# An antibody Fv against a HigA family antitoxin

The target was a HigA family addiction module antitoxin from Gammaproteobacteria, possibly one domain of it: MSVEELHPGVLVRQECLERSGLSVTAGADILGVSRQALSNLLTGKSGISPEMAIRLDLVFGGGAEFWLQHQLRFDLAEARKRSKAIKVRTLNMQQSSHLQSRPIHDNFS

The starting Fv, numbered sequentially along its heavy (H:) and light (L:) chains: VH: QVQLVQSGSELKKPGASVKVSCKASGYIFTVSHMNWVRQAPGQGLEWMGWINGGTGKPTYAQGFTGRFVFSLDTSVSTAYLQISSLKAEDTAVYYCARGSKIKIRGIDVYIRIDVWGQGTTVTVSS VL: DIQMTQSPSTLSASVGDRVTITCRASQSISSDLAWYQQKPGKAPKLLIYKASTLESGVPSRFSGSGSGTEFTLTISSLQPDDFATYYCQQYYSLPFTFGQGTKLEIK

Predicted structure:
């Protein structure tokens, strides 16, 4: 398996739908999602959610973790393109330990 | 470009072992099944079985449940056929070939074999 | 197991001829049938799947038909490049099985 910079939806189109001879409509029906939801994934407007990863595994195999890892690699690559805009705070060793939990800007989905 | 590249031809003596490799490229190895097909000299094609590229679970046709072992290494997208205790009757060309299985509402639906390796000739002679 | 029987075993034909090869399954396989072409010393090449769907890059002179137990491969105008052995294969159920082959000789 090779690592690609392509949106995971391209892989779903190629490796799942085209390879199996499934239309977008038939694929959505089999996956139990709306045609629009699948189309959004295939065109890169949405990513592979954990639920979609399970659906892809149940129909096409490969493992839900596999699909999520591809999504994770894509999201991290996209986030790194804008890493200069990601701000974090430096701990001041002289302040009270009021560590505030802040969201880490990380594309795990 | 989908490709299956097999290891080179082998000349073996009876009782030896051989391991044929099949390296895949251009597709997601783990969502496919790798078929193994035998063709004895002057004979037709015979399905030996397949291995799930994702789980590594093999399925063997009757007659191939003993000395024949399918395996894989997903880190290099490679499937293997190992034949032990070689006999003269094992002389053949061995092909790997890409297939797949999907599930529709719990029912297995098989997808055509579309890409073949170039074949590996195994010759067993004393 | 599903037995696949091809006829004829050998077929001689001239360039330009229309050629038909038949394949019979011992029980219904719906339309889960593929046709392969194999030239001497080469791997099989997929021509047709689902009985009638032409694989990408395969010349349009090849066509397939049938469902259930009876299937045909037709070459509408035989070319010199078409001499080969042709196999049908069912993928309806495991174990997958091939026909015994049809050798097409062109002179």
């Amino acid at each position: 398996m090779s690592v690609e910079e392509l949106h995971p939806g391209v892989l779903v189109r190629q490796e799942c739908l085209e390879r199996s001879g499934l239309s977008v409509t038939a694929g959505a029906d089999i996956l139990g999602v709306s045609r629009q939801a699948l189309s959004n994934l295939l065109t890169g407007k949405s990513g592979i959610s954990p639920e979609m990863a399970i659906r892809l595994d149940l129909v096409f195999g490969g493992g839900a973790e596999f699909w999520l890892q591809h999504q994770l690699r894509f999201d991290l690559a996209e986030a790194r393109k804008r890493s200069k805009a990601i701000k974090v705070r430096t701990l001041n060793m002289q302040q009270s330990s009021h560590l505030q939990s802040r969201p880490i800007h990380d594309n795990f989905s | 470009q989908v490709q299956l590249v097999q290891s080179g031809s082998e000349l073996k003596k009876p009782g030896a072992s051989v391991k044929v490799s099949c390296k895949a490229s251009g597709y997601i190895f783990t969502v496919s099944h790798m078929n193994w097909v035998r063709q004895a000299p002057g004979q037709g094609l015979e399905w030996m079985g397949w291995i799930n590229g994702g789980t590594g679970k093999p399925t063997y046709a009757q007659g191939f449940t003993g000395r024949f072992v399918f395996s894989l290494d997903t880190s290099v997208s490679t499937a293997y056929l190992q034949i032990s205790s070689l006999k003269a009757e094992d002389t053949a060309v061995y092909y790997c070939a890409r297939g797949s299985k999907i599930k529709i509402r719990g029912i297995d639906v098989y997808i055509r074999i579309d890409v073949w390796g170039q074949g590996t000739t195994v010759t067993v002679s004393s | 197991d599903i037995q696949m029987t091809q006829s004829p075993s050998t077929l001689s034909a001239s360039v330009g001829d229309r050629v038909t090869i038949t394949c019979r399954a011992s029980q219904s396989i719906s339309s889960d049938l593929a046709w392969y072409q194999q030239k001497p010393g080469k791997a099989p090449k997929l021509l047709i799947y689902k009985a009638s769907t032409l694989e990408s890059g395969v010349p349009s002179r090849f066509s397939g038909s049938g469902s259930g137990t009876e299937f045909t491969l037709t070459i509408s105008s035989l070319q010199p490049d078409d001499f080969a052995t042709y196999y049908c294969q069912q993928y309806y159920s495991l174990p997958f099985t091939f026909g015994q082959g049809t050798k097409l000789e062109i002179k």

All structures and binding effects here were predicted by a model, and experiments might show something different.

## The heavy chain's third loop

We begin with H:R98→K, whose likely effect was much weaker binding. In CDR-H3, H:R98 had rested against the target's R19, despite their like charges. With lysine, the antibody could no longer be placed reliably on the target. Both side chains are positive, so the difference may lie in arginine's flat guanidinium group, which can stack against another arginine. The starting sequence remained our working design.

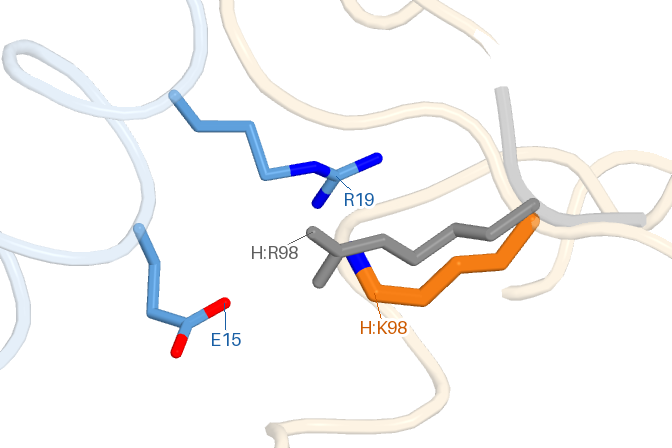
H:R98→K overlaid on the earlier pose near the target's E15 and R19, with the old side chain gray, the new one orange and target residues blue. Dashes in these pictures mark polar contacts in a single prediction; the description keeps to bonds found in a majority of the models.

The next candidate, H:I104→E, was predicted to perform far worse than the working design. The isoleucine had made a hydrophobic contact with the target's I30, and glutamate left the binding mode uncertain. A carboxylate is costly to shield from water beside a nonpolar side chain, which probably explains the result. The isoleucine stayed.

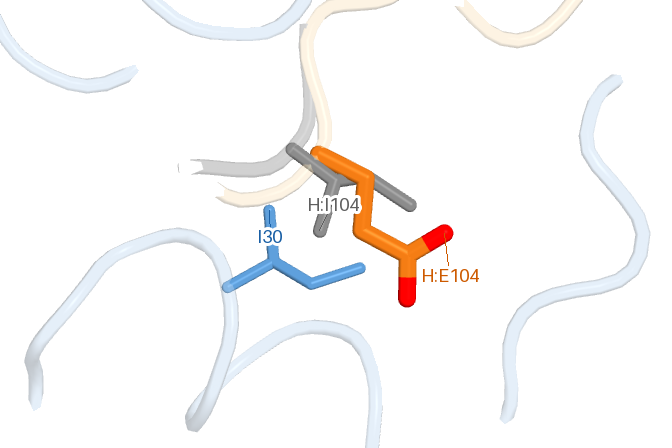
H:I104→E beside the target's I30.

For the candidate combining H:S32→T, H:R105→Y and H:I111→L, the modelled interface bound better. H:R105 had formed a salt bridge with the target's D29. Tyrosine hydrogen-bonded to that same aspartate and also lay against I30, suiting a spot where polar and nonpolar surfaces meet. H:L111 kept the contact with the target's S20.

There were losses too. In CDR-H1, H:T32 only grazed the target's R19, to which the serine had hydrogen-bonded, and H:I28 lost its backbone hydrogen bond to E15. The tyrosine offers a plausible explanation for the gain, but the mutations were not separated. All three were carried forward as the new working design.

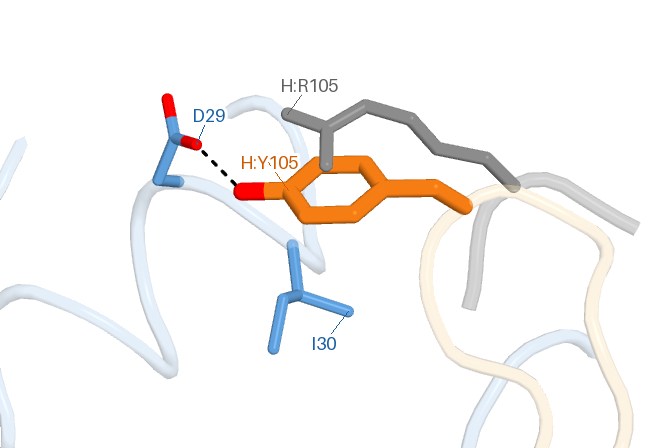
H:R105→Y with the target's D29 and I30.

## Across CDR-H1 and CDR-H3

The sequence containing H:V31→I, H:I102→W and H:L111→H was predicted to bind more loosely. Where H:V31 had touched the target's G62, isoleucine also reached E15, G61 and W67. H:W102 kept the contact with F60 and spread onto R19 and S20. H:H111 left S20 to lie against R19 and hydrogen-bond to it. Elsewhere, H:I104 picked up the target's L22, while H:R112 lost its hydrogen bond to the backbone of R19.

So a more extensive set of contacts did not make a better design. Crowding around R19 may have contributed, but the contacts do not settle it, and none of these mutations was kept.

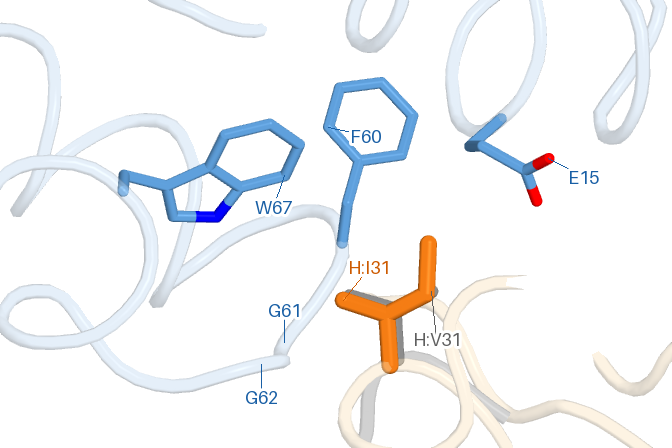
H:V31→I among the target's E15, F60, G61, G62 and W67.

The likely effect of H:I28→R, H:Y105→K and H:R112→Q together was a large weakening of binding. H:I28 had nestled among the target's L11, E15, F66 and W67. H:Y105 had bridged D29 and I30, and H:R112 had hydrogen-bonded to the backbone of R19. The candidate yielded no dependable complex, and with three separate sites disturbed, it could not tell us which mattered.

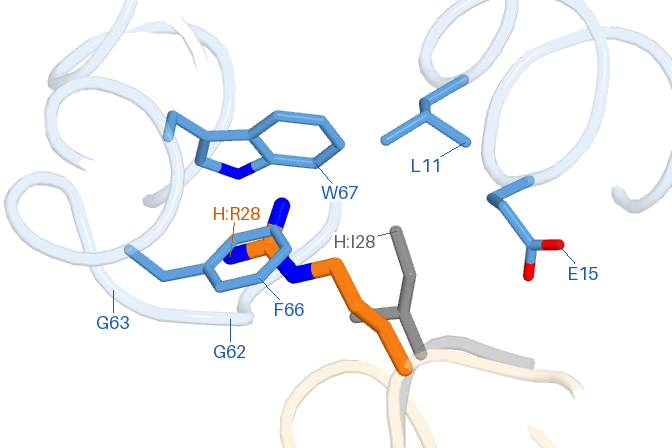
H:I28→R superimposed on the earlier pose, with the target's L11, E15, G62, G63, F66 and W67.

Taken alone, H:I28→R was also predicted to perform far worse than the working design, again without a trustworthy placement. Arginine might seem a good partner for the target's E15, but the isoleucine's other neighbours, L11, F66 and W67, formed a hydrophobic patch that probably could not accommodate a long, charged side chain. This mutation was enough to account for the previous result, leaving the effects of its two companions unknown. We kept H:I28.

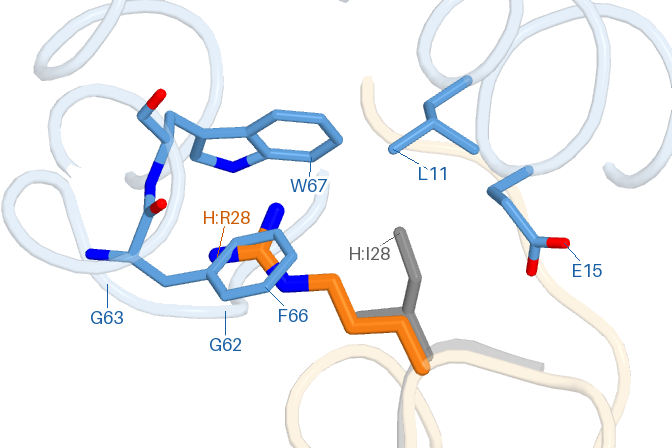
The single mutation H:I28→R on the earlier pose, near the target's L11, E15, G62, G63, F66 and W67.

For H:S100→G with H:Y105→H and H:D114→N, the computed interface bound far worse. In the working design, H:S100 hydrogen-bonded to the target's R19 and H:D114 formed a salt bridge with it. These mutations removed the hydroxyl and the negative charge, while putting a smaller, more polar ring at the position facing D29 and I30. No clear binding mode emerged. Depriving R19 of its partners may have hurt, although the histidine could also have been responsible.

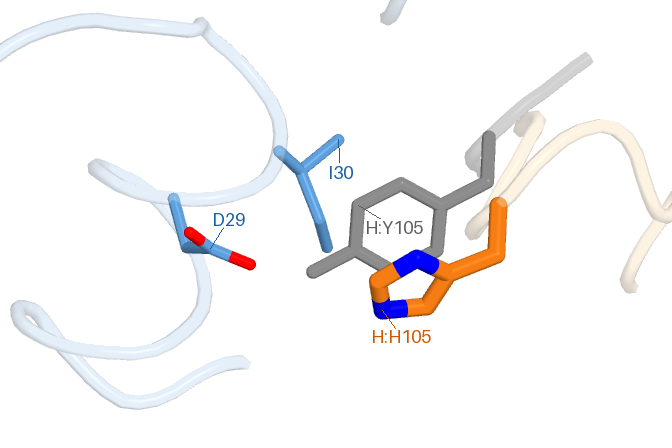
H:Y105→H set into the earlier pose beside the target's D29 and I30.

## The surface around the target's F60, G62 and S20

The sequence containing H:I102→F was predicted to bind about as tightly as the working design. Phenylalanine preserved the isoleucine's contact with the target's F60 and extended to C16 and S20, while H:L111 gained a contact with R19. The site apparently had room for a nonpolar ring, but the added surface brought no clear benefit, so H:I102 stayed.

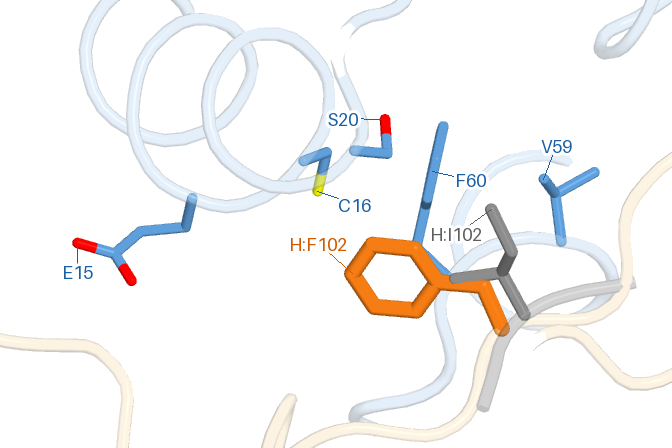
H:I102→F with the target's E15, C16, S20, V59 and F60.

Combining H:I28→T, H:V31→D and H:I102→L was expected to make binding much weaker. The original residues had met the target's patch around L11 and F66, its G62 and its F60, respectively. The candidate's position on the target was unresolved. Making two hydrophobic CDR-H1 residues polar or charged seems a likelier cause than the conservative leucine, but none of these mutations was tested alone.

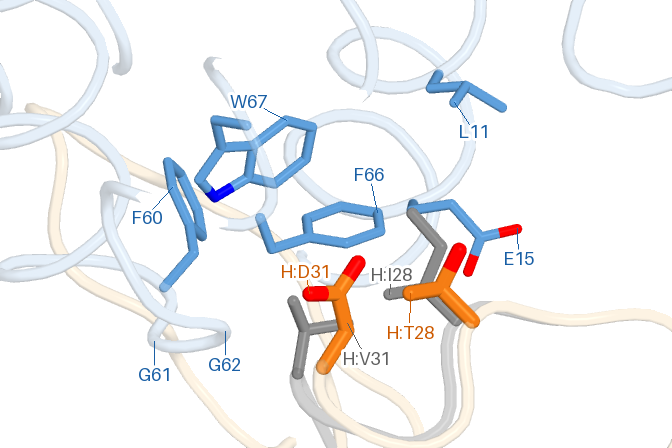
H:I28→T and H:V31→D on the earlier pose, near the target's L11, E15, F60, G61, G62, F66 and W67.

A candidate with H:T30→S, H:T32→S and H:I102→G was predicted to fall far short of the working design, and it had no reliable docked arrangement. H:T30 had touched the target's G62 and shared a backbone-to-backbone hydrogen bond with it, while H:T32 had only brushed R19. Serine at H:32 had already been compatible with the starting complex. Glycine was the more obvious suspect, since it removed the side chain facing F60 and could loosen the loop, though that remains an inference.

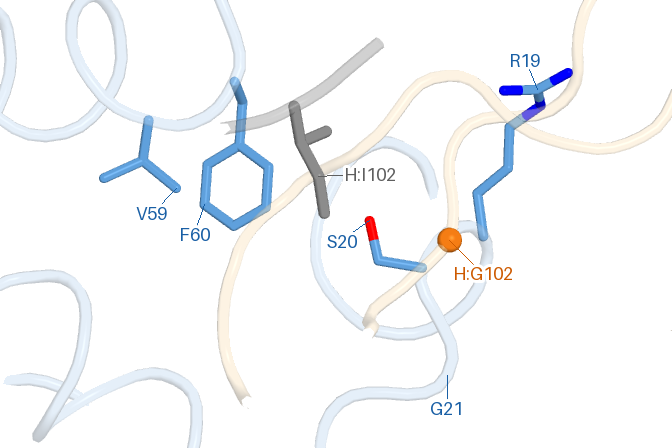
H:I102→G mapped onto the earlier pose, with the target's R19, S20, G21, V59 and F60.

With H:L111→D alone, the modelled interface bound far worse. Leucine had sat against the target's S20, as isoleucine had before it. One might expect aspartate to pair with the nearby R19, yet no convincing complex formed in the prediction. Histidine had at least allowed a defined complex, so the short, negatively charged side chain seemed particularly ill suited here. The leucine was retained.

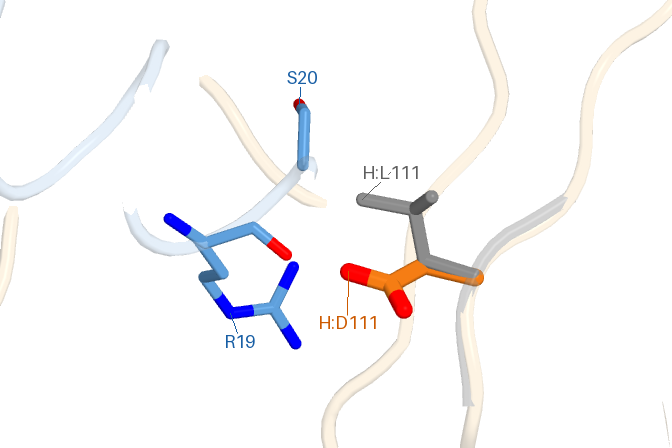
H:L111→D placed on the earlier pose near the target's R19 and S20.

The sequence containing H:T32→S, H:R98→N and H:I104→M was predicted to bind far more loosely, with its placement in doubt. Besides changing the slight contact at H:32, it replaced the arginine lying against the target's R19 and put a flexible methionine opposite I30. The result fitted the earlier sensitivity of H:98 and H:104, but did not show whether methionine itself was tolerated.

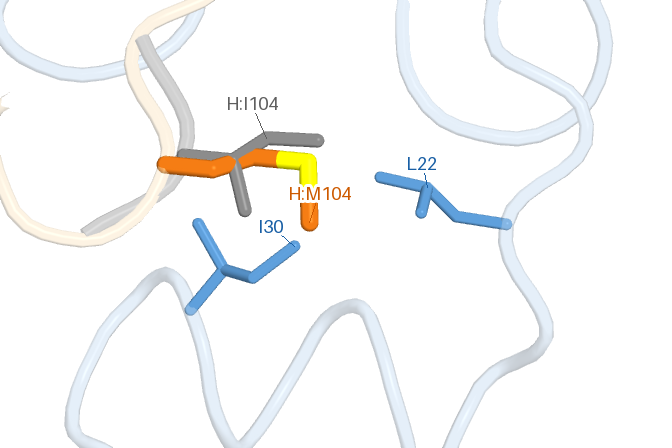
H:I104→M near the target's L22 and I30.

The likely effect of H:I102→H was much weaker binding. Isoleucine had leaned on the target's F60, and with histidine the model could not settle on a complex. Compare the phenylalanine, which had been neutral: a ring could fit here, so histidine's polarity was the more probable problem. The working design was again unchanged.

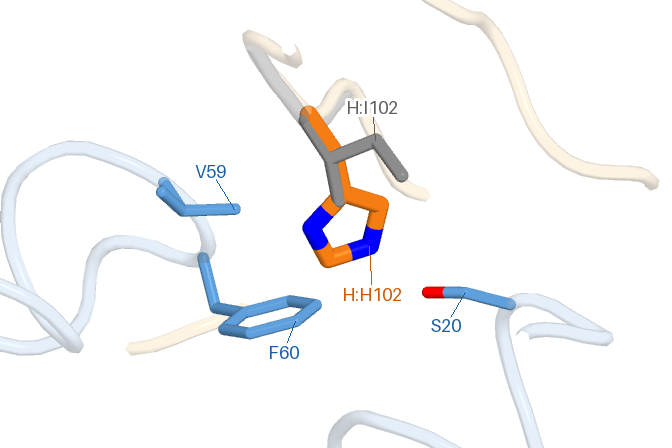
H:I102→H overlaid on the earlier pose, with the target's S20, V59 and F60.

## CDR-H1 and CDR-H3 at the edges of the site

The H:T30→N candidate was predicted to outperform the working design. Threonine had hydrogen-bonded to the target's G62 through its own backbone. Asparagine bonded to the G62 backbone through its side chain, stayed in contact with that glycine and also reached F66. Nearby, H:I28 regained its backbone hydrogen bond to E15. An amide suits the exposed backbone of a glycine loop, and it may have helped seat CDR-H1 as a whole. This candidate became the working design.

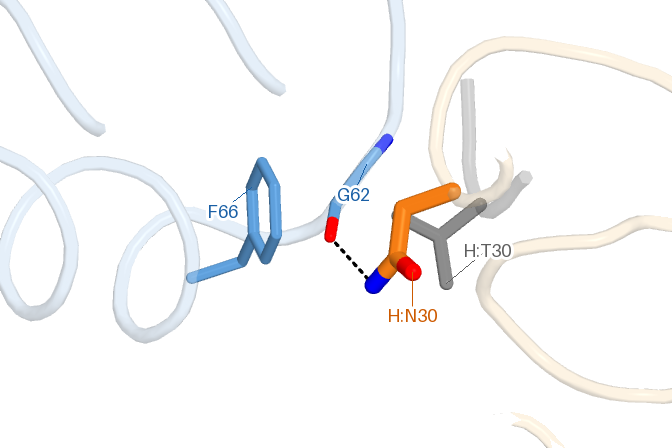
H:T30→N with the target's G62 and F66.

For H:Y27→E, H:Y105→V and H:R112→H together, the predicted interface bound far worse, and its geometry was uncertain. H:Y27 had lain just within reach of the target's E15, so glutamate risked charge repulsion. Valine could not supply the hydrogen bond from H:Y105 to D29, and histidine may have been too short to replace H:R112 at the backbone of R19. Any of these could have contributed, and none was adopted.

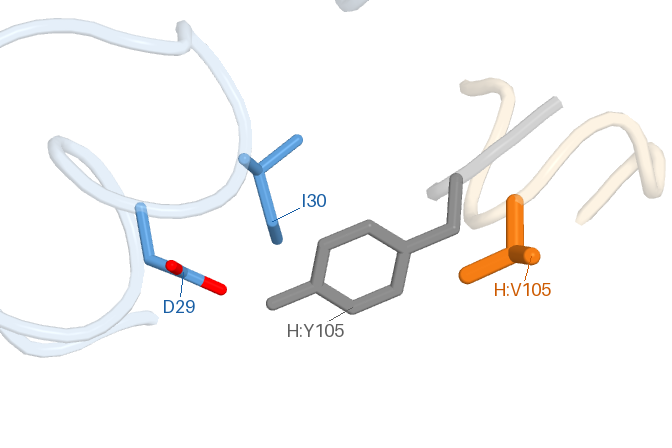
H:Y105→V beside the target's D29 and I30.

## What the target wanted

The best design overall carried H:T30→N, H:S32→T, H:R105→Y and H:I111→L. It had a confidently modelled interface and was predicted to bind better than the start.

Its sequence: VH: QVQLVQSGSELKKPGASVKVSCKASGYIFNVTHMNWVRQAPGQGLEWMGWINGGTGKPTYAQGFTGRFVFSLDTSVSTAYLQISSLKAEDTAVYYCARGSKIKIYGIDVYLRIDVWGQGTTVTVSS VL: DIQMTQSPSTLSASVGDRVTITCRASQSISSDLAWYQQKPGKAPKLLIYKASTLESGVPSRFSGSGSGTEFTLTISSLQPDDFATYYCQQYYSLPFTFGQGTKLEIK

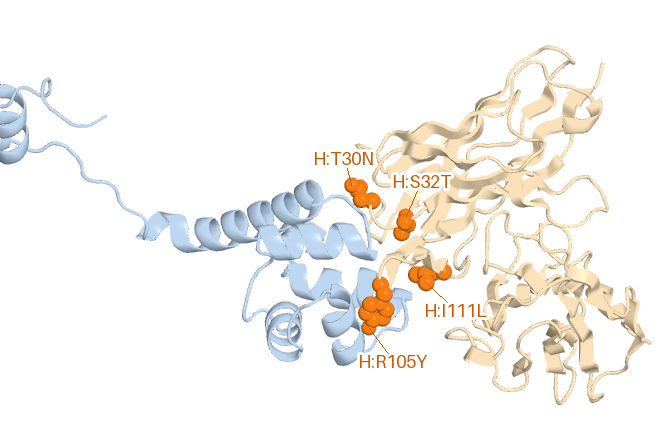
The whole final complex, with the target pale blue, the binder pale orange and side chains that differ from the start as orange spheres.

The predictions favored an interface carried by CDR-H1 and CDR-H3. They favored hydrophobic side chains at H:28, against the target's L11, F66 and W67, at H:102, where isoleucine or phenylalanine met F60, and at H:104, against I30. H:V31 added contact with the target's W67.

Around these, the model preferred asparagine at H:30 for the target's G62 backbone and arginine over lysine at H:98 beside R19. Tyrosine at H:105, spanning D29 and I30, and leucine at H:111, against S20, were favored as part of a combination with H:T32. The best design also kept hydrogen bonds from H:R112 to the target's R19 backbone and from the H:K103 backbone to that of V59.

The predictions argued most clearly against charge at H:28, H:104 or H:111, even with an opposite charge nearby, and against histidine at H:102. Larger side chains that simply touched more of the target earned no consistent reward.